# Reshaping a minibinder against an IstB-like ATP-binding protein

The target is a bacterial IstB-like ATP-binding domain-containing protein, possibly just one domain of it, and the binder has 82 residues. All structures and binding effects described here come from computation, with none measured.

Target sequence: MARRVKAAAFREPRTLEDFDWQFNPSIRKKQIFDLATCRFIREARDVLLLGPPGTGKSHLVQALGYQAIKSGFTVLYRSIFDVVRDFLHDEALGGQDKVLERYLRPDLTIIDDMGMKQLPKRSGEYLFEIIMRRYQVRSTIMTSNRPLEDWGKLIGDVPAATAILDRFLHNADVIAITGRSYRMKDRAAKNPESLTKKQACENTTE

Starting binder: MSKREKLLKNLRQSKKPWRVFYAFLKAIGEKDDKEFEKLKEKYGGEYEAFGMLAEAAEELKKTGSYDKLFEVFKLFLKEIRQ

The two are predicted to dock like this:
Amino acid sequence: MARRVKAAAFREPRTLEDFDWQFNPSIRKKQIFDLATCRFIREARDVLLLGPPGTGKSHLVQALGYQAIKSGFTVLYRSIFDVVRDFLHDEALGGQDKVLERYLRPDLTIIDDMGMKQLPKRSGEYLFEIIMRRYQVRSTIMTSNRPLEDWGKLIGDVPAATAILDRFLHNADVIAITGRSYRMKDRAAKNPESLTKKQACENTTE
Amino acid sequence: MSKREKLLKNLRQSKKPWRVFYAFLKAIGEKDDKEFEKLKEKYGGEYEAFGMLAEAAEELKKTGSYDKLFEVFKLFLKEIRQ
């Protein structure tokens, strides 16, 4: 238990019990608790958590990862920044298979904040390989504040690989998170004119 | 050896086929017919899926559709996991 939690490399200790469900009512509690059963891991299905920043995605996926460890699964959590760092270190050390194996071995691999970082030249190829080699044999959770149409920037300039990835990701379980962001509350206090337009648009998404 | 350990070993040992497949995708996307034919001659017989990439490339050129390429990729997945 403790060794698997440490090996998962979570950014913060998160549980589902600690999640404030009133923080973003667009999040379907039943849908998240269905994932907490870990059936998707046993069935080797992938999950995409998509939505604006500040809506609770990182909390939920780390909490789900912790739940998976409690259910006897191995987990790896990496943000896209960690992914970039890992591949850069792999190139410097010449241990190319060891980084890839770290991402391929866990029952559940969580890649958080997709699209928050531009990838180095070869990171897109490695990311493609991780996602596709795990497809239907392991489970991958990916989060992004970017729509799937922006994934070309993550994979690099290989249109055929992007097309394949887009097809598989559209077949994954998708959880779309919308609703109010506490970040907009802070912006309204600092810049009311700007947020009058944005607040009208976002307040109608309830 | 456990089922999980066998699966991880197979994933590791299949690294070369994935790199070859990605090289085909790159040649297709860049419309690099010389590189495609080079890959086909060297690797086109290793998997049935690799031999079918020429048809997928022709469909993409003629129609702009990735449908055949996606079908070939699904065949590739099935082949490498046997």
């Amino acid at each position: 238990m403790a060794r698997r939690v440490k090996a998962a490399a979570f950014r913060e200790p998160r549980t589902l019990e600690d999640f404030d469900w009133q923080f973003n009512p667009s999040i379907r509690k039943k849908q998240i608790f269905d994932l907490a059963t870990c059936r998707f891991i046993r069935e080797a299905r992938d999950v995409l958590l998509l939505g604006p920043p500040g809506t609770g995605k990182s909390h939920l996926v780390q909490a789900l990862g912790y739940q998976a460890i409690k259910s006897g699964f191995t987990v790896l959590y990496r943000s896209i920044f960690d992914v970039v760092r890992d591949f850069l270190h792999d190139e410097a050390l010449g241990g190319q298979d060891k980084v890839l194996e770290r991402y391929l071995r866990p029952d559940l691999t969580i890649i958080d904040d997709m699209g928050m970082k531009q990838l180095p030249k070869r990171s897109g190829e490695y990311l493609f390989e991780i996602i596709m080699r795990r497809y239907q044999v392991r489970s991958t959770i990916m989060t992004s504040n970017r729509p799937l149409e922006d994934w070309g920037k993550l994979i690099g300039d290989v249109p055929a690989a992007t097309a394949i990835l887009d097809r598989f990701l559209h077949n994954a379980d998708v959880i779309a998170i919308t609703g109010r962001s506490y970040r907009m509350k802070d912006r309204a206090a600092k810049n009311p004119e700007s947020l009058t337009k944005k607040q009208a648009c976002e307040n109608t998404t309830e | 050896m456990s089922k999980r350990e066998k699966l991880l070993k197979n994933l590791r040992q299949s690294k070369k086929p994935w790199r070859v497949f990605y090289a085909f995708l790159k040649a297709i996307g860049e419309k690099d017919d010389k590189e495609f034919e080079k890959l086909k001659e060297k690797y086109g017989g290793e998997y049935e899926a690799f031999g079918m990439l020429a048809e997928a490339a022709e469909e993409l050129k003629k129609t702009g559709s990735y449908d055949k390429l996606f079908e070939v990729f699904k065949l590739f997945l099935k082949e490498i996991r046997q």

The binder docks mainly through helices 1 and 4. On helix 1, Trp18 lies against target Glu129, Met132 and Arg133, while Tyr22 and Leu25 cover target Phe128 and Ala161. On helix 4, Phe70 and Phe73 meet target Phe168, Asp67 pairs with target Arg167, and Arg81 hydrogen-bonds to the target's backbone. Mutations always refer to the binder, and each candidate is made from and compared with the current lead, the best design so far.

## Along helix 1

Candidate 1 carries p.Leu11Ile + p.Arg19Lys + p.Tyr22Pro. Leu11 touches target Arg133, Arg19 grazes Gln96, Asp97 and Tyr126, and Tyr22 rests on Glu125, Phe128, Val158 and Ala161. What these mutations produce is much weaker predicted binding, with no reliable docking position. Proline is a plausible cause, since it removes an aromatic contact and lacks the backbone NH a helix needs.

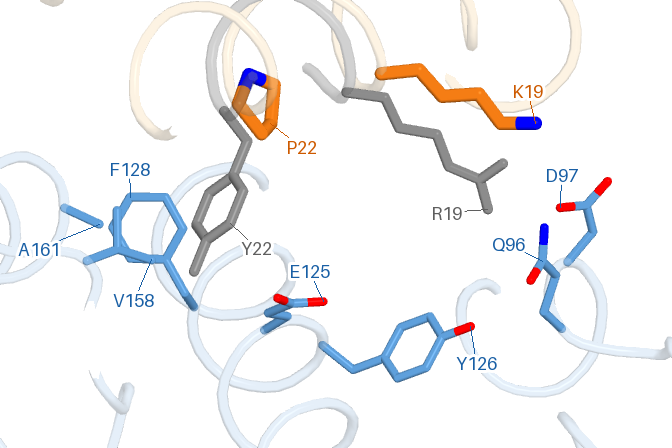
Binder p.Tyr22Pro and p.Arg19Lys near target Asp97, Glu125, Phe128 and Val158, with old side chains gray, new ones orange and target residues blue. Dashes in these pictures mark polar contacts in a single prediction; the text follows the consensus of the predictions, so the two can differ.

Candidate 2 is p.Arg4Glu + p.Arg12Ser + p.Lys26Pro. The arginines only brush target Arg138 and Arg133, respectively, and Lys26 touches Val158. According to the prediction, the binder becomes worse at holding the target. Glu4 and Ser12 find no lasting partner. Pro26 still reaches target Val158 but Tyr22 no longer does, so proline may again be distorting the helix.

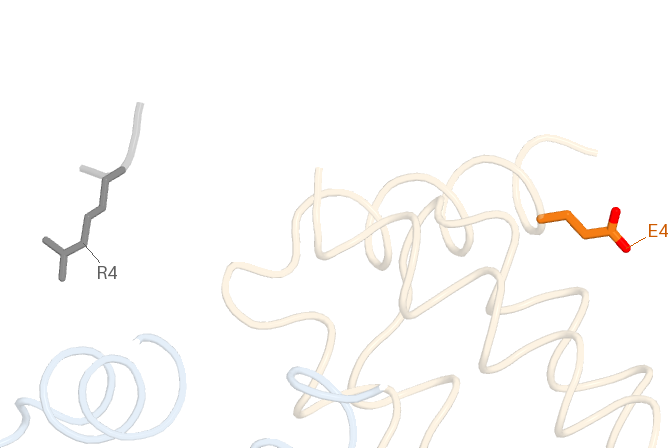
Binder p.Arg4Glu, with the old binder laid onto the new pose and no target residue close enough to draw.

## Helix 4 and the surface around target Ile164

Candidate 3 combines p.Lys3Phe + p.Phe70Met. Lys3 has no stable partner, and Phe70 lies on target Arg167 and Phe168. The pair is likely beneficial for binding, and this becomes the current lead. Met70 keeps those contacts and adds target Ile164, Trp18 gains target Phe128, and Phe3 stays clear of the target. Flexible methionine may settle well here, though its effect is not isolated.

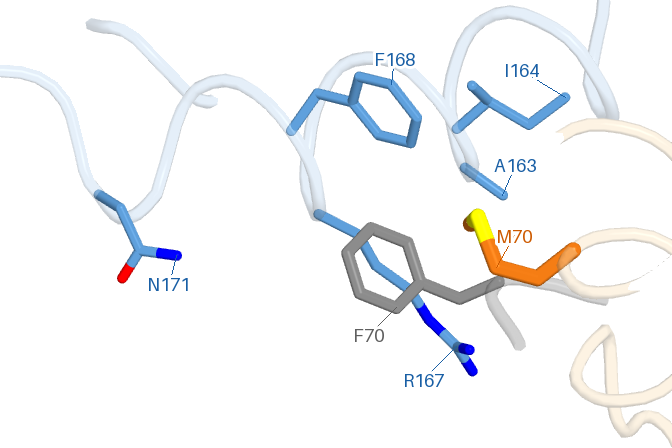
Binder p.Phe70Met beside target Ile164, Arg167 and Phe168.

Candidate 4 introduces p.Arg19Tyr + p.Met70Leu. Arg19 hydrogen-bonds to target Tyr126 while sitting near the like-charged Arg122, and Met70 spans Ile164, Arg167 and Phe168. Adding these mutations should make binding much weaker. Tyr19 merely skims target Glu125, and Leu70 misses Ile164. The lost hydrogen bond or leucine's shorter, branched shape could be responsible.

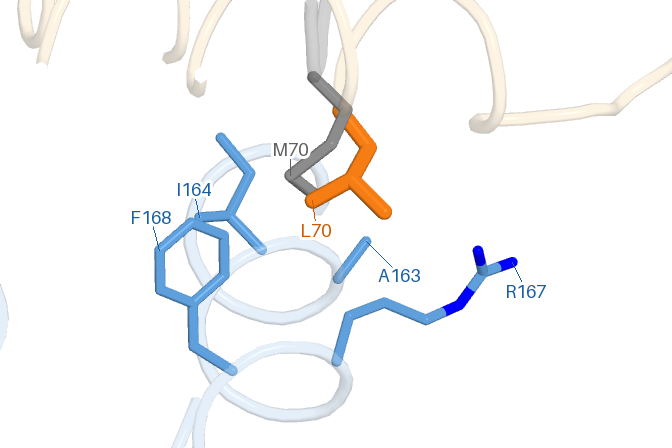
Binder p.Met70Leu beside target Ile164, Arg167 and Phe168.

Candidate 5 pairs p.Lys15Arg + p.Met70Phe. In the current lead, Lys15 holds no steady contact and Met70 covers target Ile164, Arg167 and Phe168. This variant is a keeper, predicted to bind better. Arg15 forms salt bridges with target Asp97 and Glu129 and lies against Leu100 and Tyr126, while Phe70 touches Ala163, Ile164 and Arg167. Since position 70 simply returns to its starting residue, arginine is the likelier contributor: its broad, charged tip suits neighboring carboxylates.

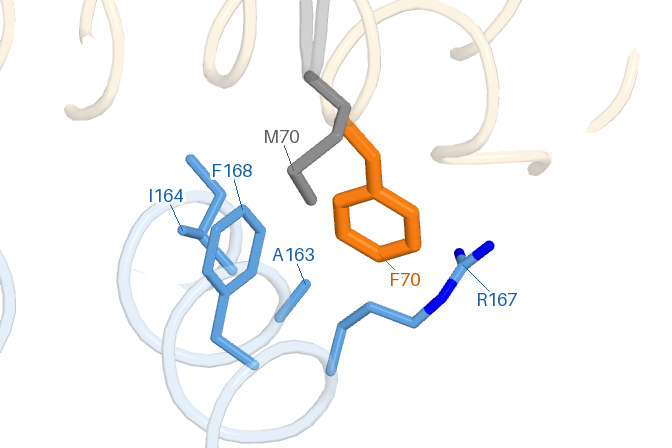
Binder p.Met70Phe beside target Ala163, Ile164, Arg167 and Phe168.

## The surface around target Phe128

Candidate 6 carries p.Leu11Tyr + p.Tyr22Leu + p.Phe73Asn. Leu11 now sits against target Glu101, Leu104 and Arg105. Tyr22 covers Phe128 and its surroundings and hydrogen-bonds to the Ile155 backbone, while Phe73 meets Phe128, Met132, Ile164 and Phe168. The modelled interface binds far worse, and the binder cannot be placed with confidence. Removing both rings from a hydrophobic patch, one in favor of a polar amide, probably costs too much packing.

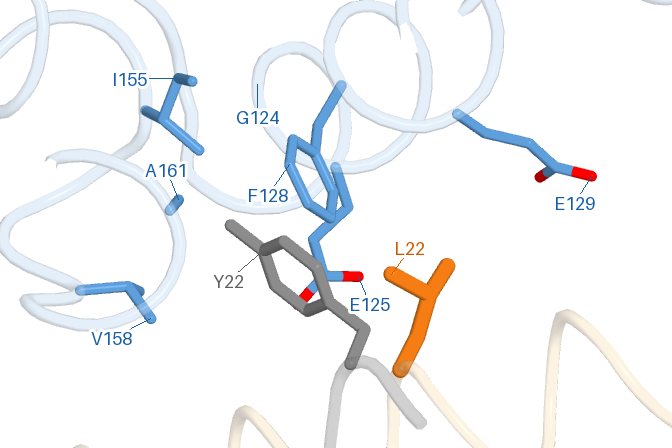
Binder p.Tyr22Leu near target Glu125, Phe128, Ile155 and Val158.

Candidate 7 is p.Arg4Lys + p.Trp18Phe + p.Glu79Lys. Arg4 and Glu79 have no persistent partners, and Trp18 rests on target Phe128, Glu129, Met132 and Arg133. The result is tighter predicted binding, so all three carry forward. Phe18 keeps the same neighbors, and Lys79 stays off the target. Lys4 reaches target Glu101 and Arg105, despite sharing the latter's charge, while binder Phe3 and Leu7 gain target Arg105 and Leu104, respectively. The smaller ring may let the start of helix 1 settle closer.

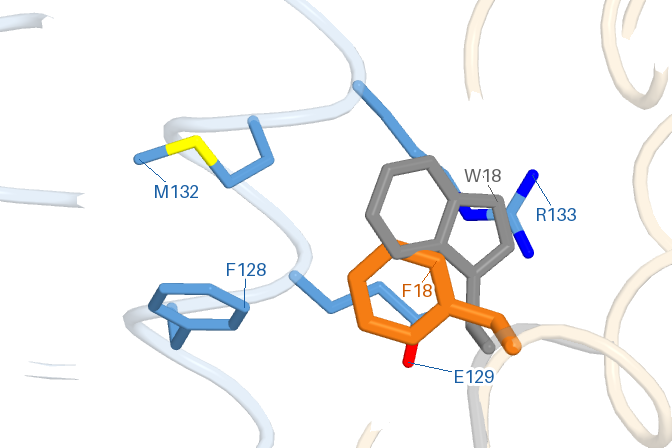
Binder p.Trp18Phe among target Phe128, Glu129, Met132 and Arg133.

## The target helix bearing Asp97

Candidate 8 combines p.Leu11Ile + p.Gly45Ser + p.Tyr66Pro. Leu11 contacts target Asp97, Leu100, Leu104 and Arg133, Gly45 in helix 2 makes no steady contact, and loop residue Tyr66 touches Ala160 and Ala163. The prediction has this binder holding the target better, making it the current lead. Ile11 trades Arg133 for Glu101, Pro66 keeps Ala163, and Ser45 remains uninvolved. Binder Leu8 gains target Lys98, and Arg12 forms a salt bridge with Asp97.

Helix 1 seems to fit this target helix more snugly, and proline may stiffen a loop where it would disrupt a helix. Ile11 also appeared in candidate 1, a reminder that a combination's result does not judge each member.

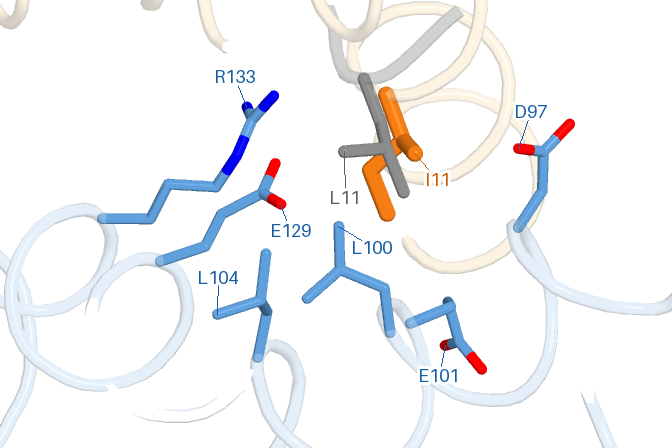
Binder p.Leu11Ile near target Asp97, Leu100, Glu101 and Leu104.

## Contacts across both helices

Candidate 9 introduces p.Arg15Lys + p.Leu69Ala + p.Lys74Arg. Arg15 hydrogen-bonds to target Gln96 and pairs with Asp97, Leu69 touches Ile164, and Lys74 leans on Tyr135. The set is likely very detrimental to binding, and no dependable pose emerges. Lysine keeps the charge but offers fewer hydrogen-bond donors than arginine, and alanine probably leaves a gap beside Ile164.

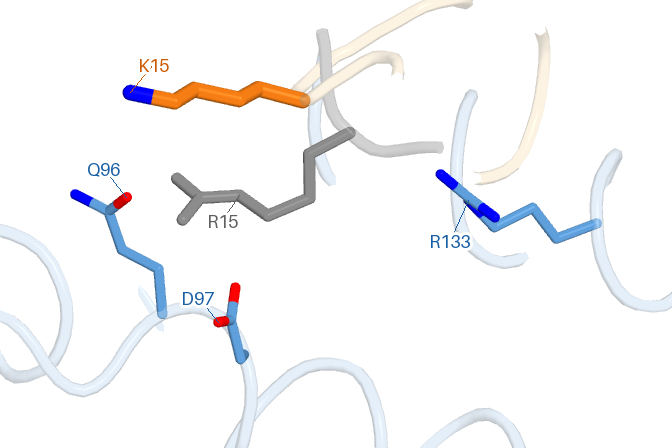
Binder p.Arg15Lys near target Gln96, Asp97 and Arg133, with the variant laid onto the earlier design's pose.

Candidate 10 is p.Lys26Glu + p.Phe70Ala + p.Leu77Ala. Lys26 only grazes target Val158, Phe70 lies among Tyr135, Ile164, Arg167 and Phe168, and Leu77 touches Met132. These mutations should weaken binding greatly. The model offers no trustworthy complex, plausibly because the alanines strip away much of helix 4's hydrophobic face.

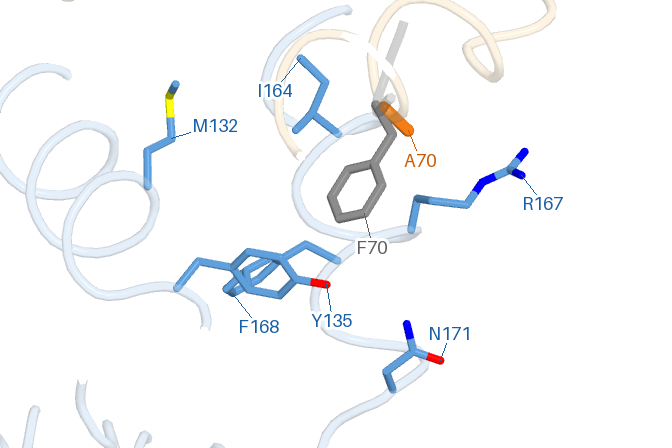
Binder p.Phe70Ala near target Tyr135, Ile164, Arg167 and Phe168.

Candidate 11 pairs p.Arg12Glu + p.Arg81Lys. Arg12 has its salt bridge to target Asp97. Arg81 touches Val137 and hydrogen-bonds to the backbone of Met132, Arg133 and Tyr135. This variant is dropped, with far worse predicted binding and an uncertain pose. Glu12 would be expected to repel Asp97, and lysine's single amino group probably cannot span the backbone oxygens as arginine does.

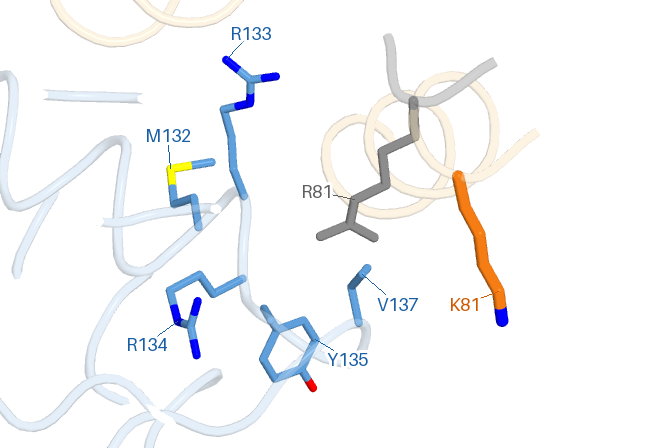
Binder p.Arg81Lys near target Met132, Arg133, Tyr135 and Val137.

## Helix 1 and its charged neighbors

Candidate 12 carries p.Lys4Asp + p.Ser14Glu + p.Phe18Asp. Lys4 contacts target Glu101 and Arg105, Ser14 hydrogen-bonds to Arg133, and Phe18 rests on Phe128, Glu129 and Arg133. The interface is computed to bind far worse. Asp4 and Glu14 lose their hold on the target. Asp18 gains a salt bridge to Arg133 but loses Phe128 and sits near the negative Glu129, so the new ion pair apparently cannot repay the losses.

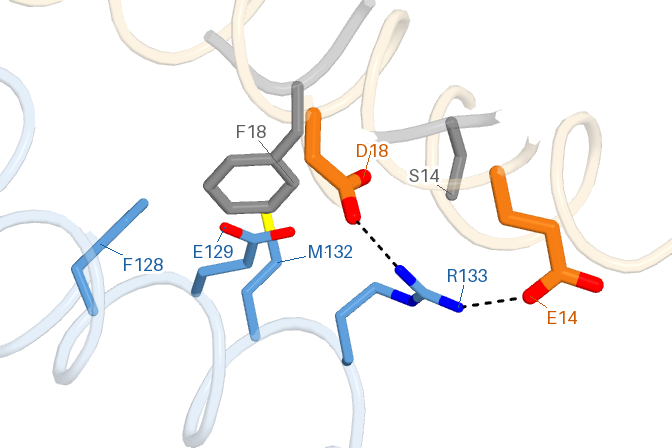
Binder p.Phe18Asp and p.Ser14Glu near target Phe128, Glu129, Met132 and Arg133.

Candidate 13 is p.Lys4Leu + p.Arg15Trp, replacing the lysine beside target Glu101 and Arg105 and the arginine bonded to Gln96 and Asp97. Together they yield much weaker predicted binding. Trp15 lies against Asp97 and Leu100 without those polar bonds, Leu4 loses contact, and binder Phe3 and Leu7 shed contacts too. Hydrophobic bulk seems a poor substitute for positive charge along this acidic stretch.

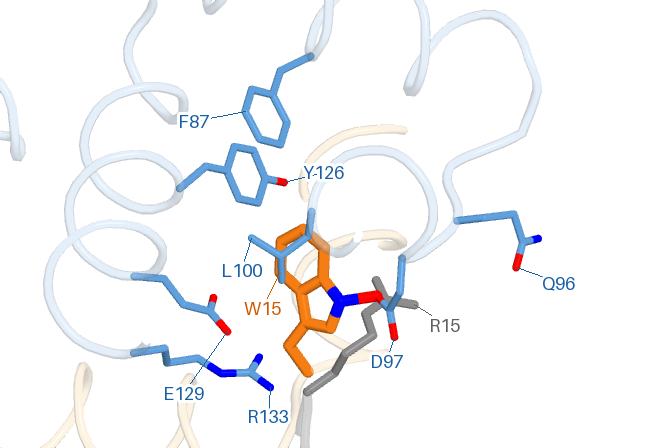
Binder p.Arg15Trp near target Gln96, Asp97, Leu100 and Glu129.

## Packing against target Leu100 and Ile164

Candidate 14 combines p.Ile11Ala + p.Leu69Ala. Ile11 sits among target Asp97, Leu100, Glu101 and Leu104, and Leu69 touches Ile164. By prediction, the binder becomes much worse at holding the target. Ala11 contacts only Arg133, Ala69 hardly reaches Ile164, and binder Phe3 swaps target Arg105 for Val137 and Arg138. Without the larger side chains, helix 1 appears to slide out of place.

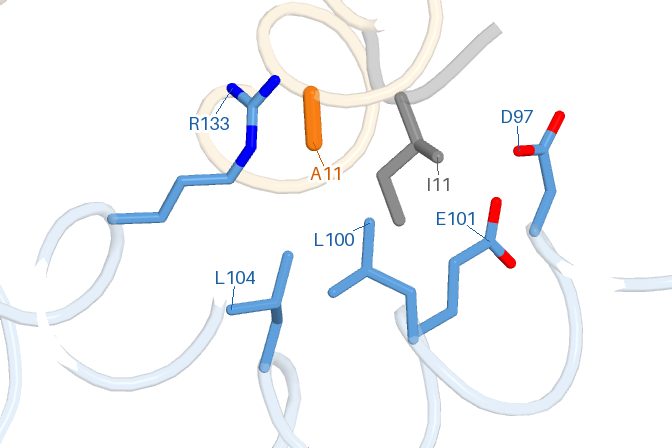
Binder p.Ile11Ala near target Asp97, Leu100, Leu104 and Arg133.

Candidate 15 introduces p.Arg15His + p.Arg19Lys + p.Phe73Asn. Arg15 bonds to target Gln96 and Asp97, Arg19 brushes Glu125, and Phe73 covers Phe128, Met132 and Ile164. The combination is likely to harm binding severely. His15 touches Leu100 and hydrogen-bonds to Glu129 but forms no salt bridge, Lys19 has no partner, and Asn73 retains only Ile164. Losing both an ion pair and aromatic packing probably explains the decline.

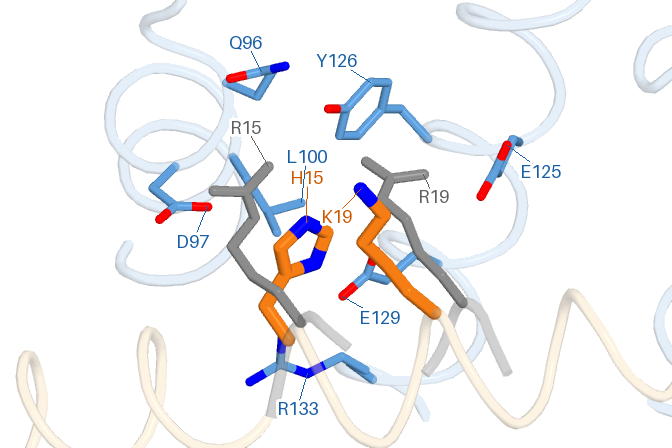
Binder p.Arg15His and p.Arg19Lys near target Asp97, Leu100, Glu125 and Glu129.

Candidate 16 is p.Phe70Tyr + p.Leu77Gly + p.Ile80Met. Phe70 contacts target Tyr135, Ile164, Arg167 and Phe168, Leu77 touches Met132, and Ile80 skims Arg133. Adding these should loosen binding considerably. Tyr70 hydrogen-bonds to Tyr135 and Asn171 but leaves Ile164, while Gly77 and Met80 make no lasting contact. Glycine may also destabilize helix 4, so tyrosine cannot be judged separately.

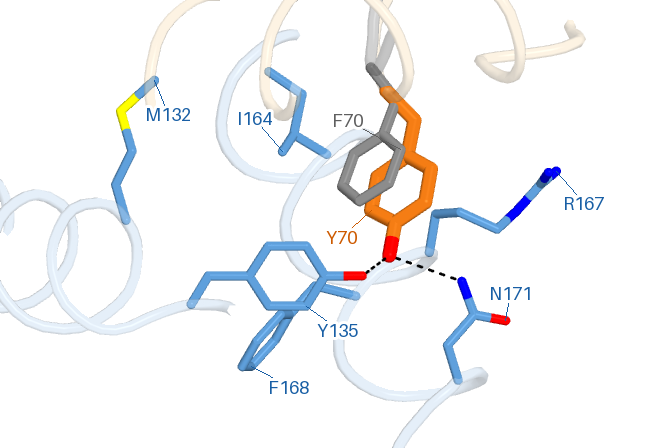
Binder p.Phe70Tyr near target Tyr135, Ile164, Phe168 and Asn171.

## What the target asks of a binder

The best design is candidate 8, which has a confidently modelled interface and is predicted to bind far better than the start. It carries p.Lys3Phe + p.Arg4Lys + p.Leu11Ile + p.Lys15Arg + p.Trp18Phe + p.Gly45Ser + p.Tyr66Pro + p.Glu79Lys.

Its sequence: MSFKEKLLKNIRQSRKPFRVFYAFLKAIGEKDDKEFEKLKEKYGSEYEAFGMLAEAAEELKKTGSPDKLFEVFKLFLKKIRQ

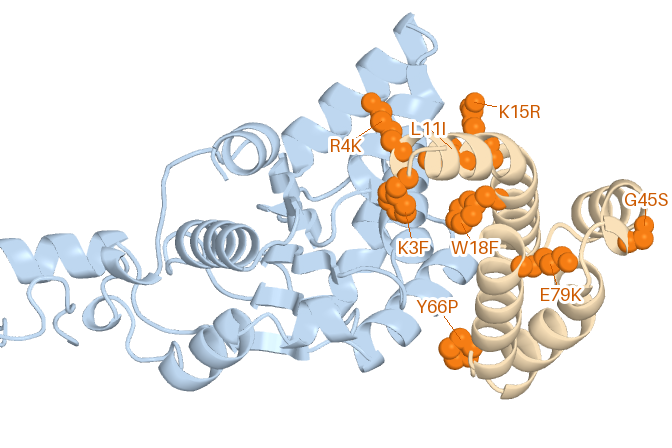
The final complex, with the target pale blue, the binder pale orange and side chains that differ from the start as orange spheres.

Because mutations came in groups, preferences at single positions are inferences. The predictions favor a hydrophobic center over target Phe128, Met132 and Ile164, supplied by binder Phe18, Tyr22, Leu25, Leu69, Phe73 and Leu77. Position 70 suits phenylalanine or methionine, and position 11 an aliphatic residue such as isoleucine against target Leu100 and Leu104.

Around that center, they favor binder Arg12 and Arg15 facing target Asp97, Lys4 near Glu101, and Arg81 against the backbone from Met132 to Tyr135. Binder Ser14 at target Arg133 and Asp67 at Arg167 complete the polar rim.

They disfavor proline within helix 1, alanine, glycine or small polar residues in place of the hydrophobic anchors, acidic residues facing target Asp97, Glu101 or Glu129, and replacing arginine at 15 or 81, even with lysine.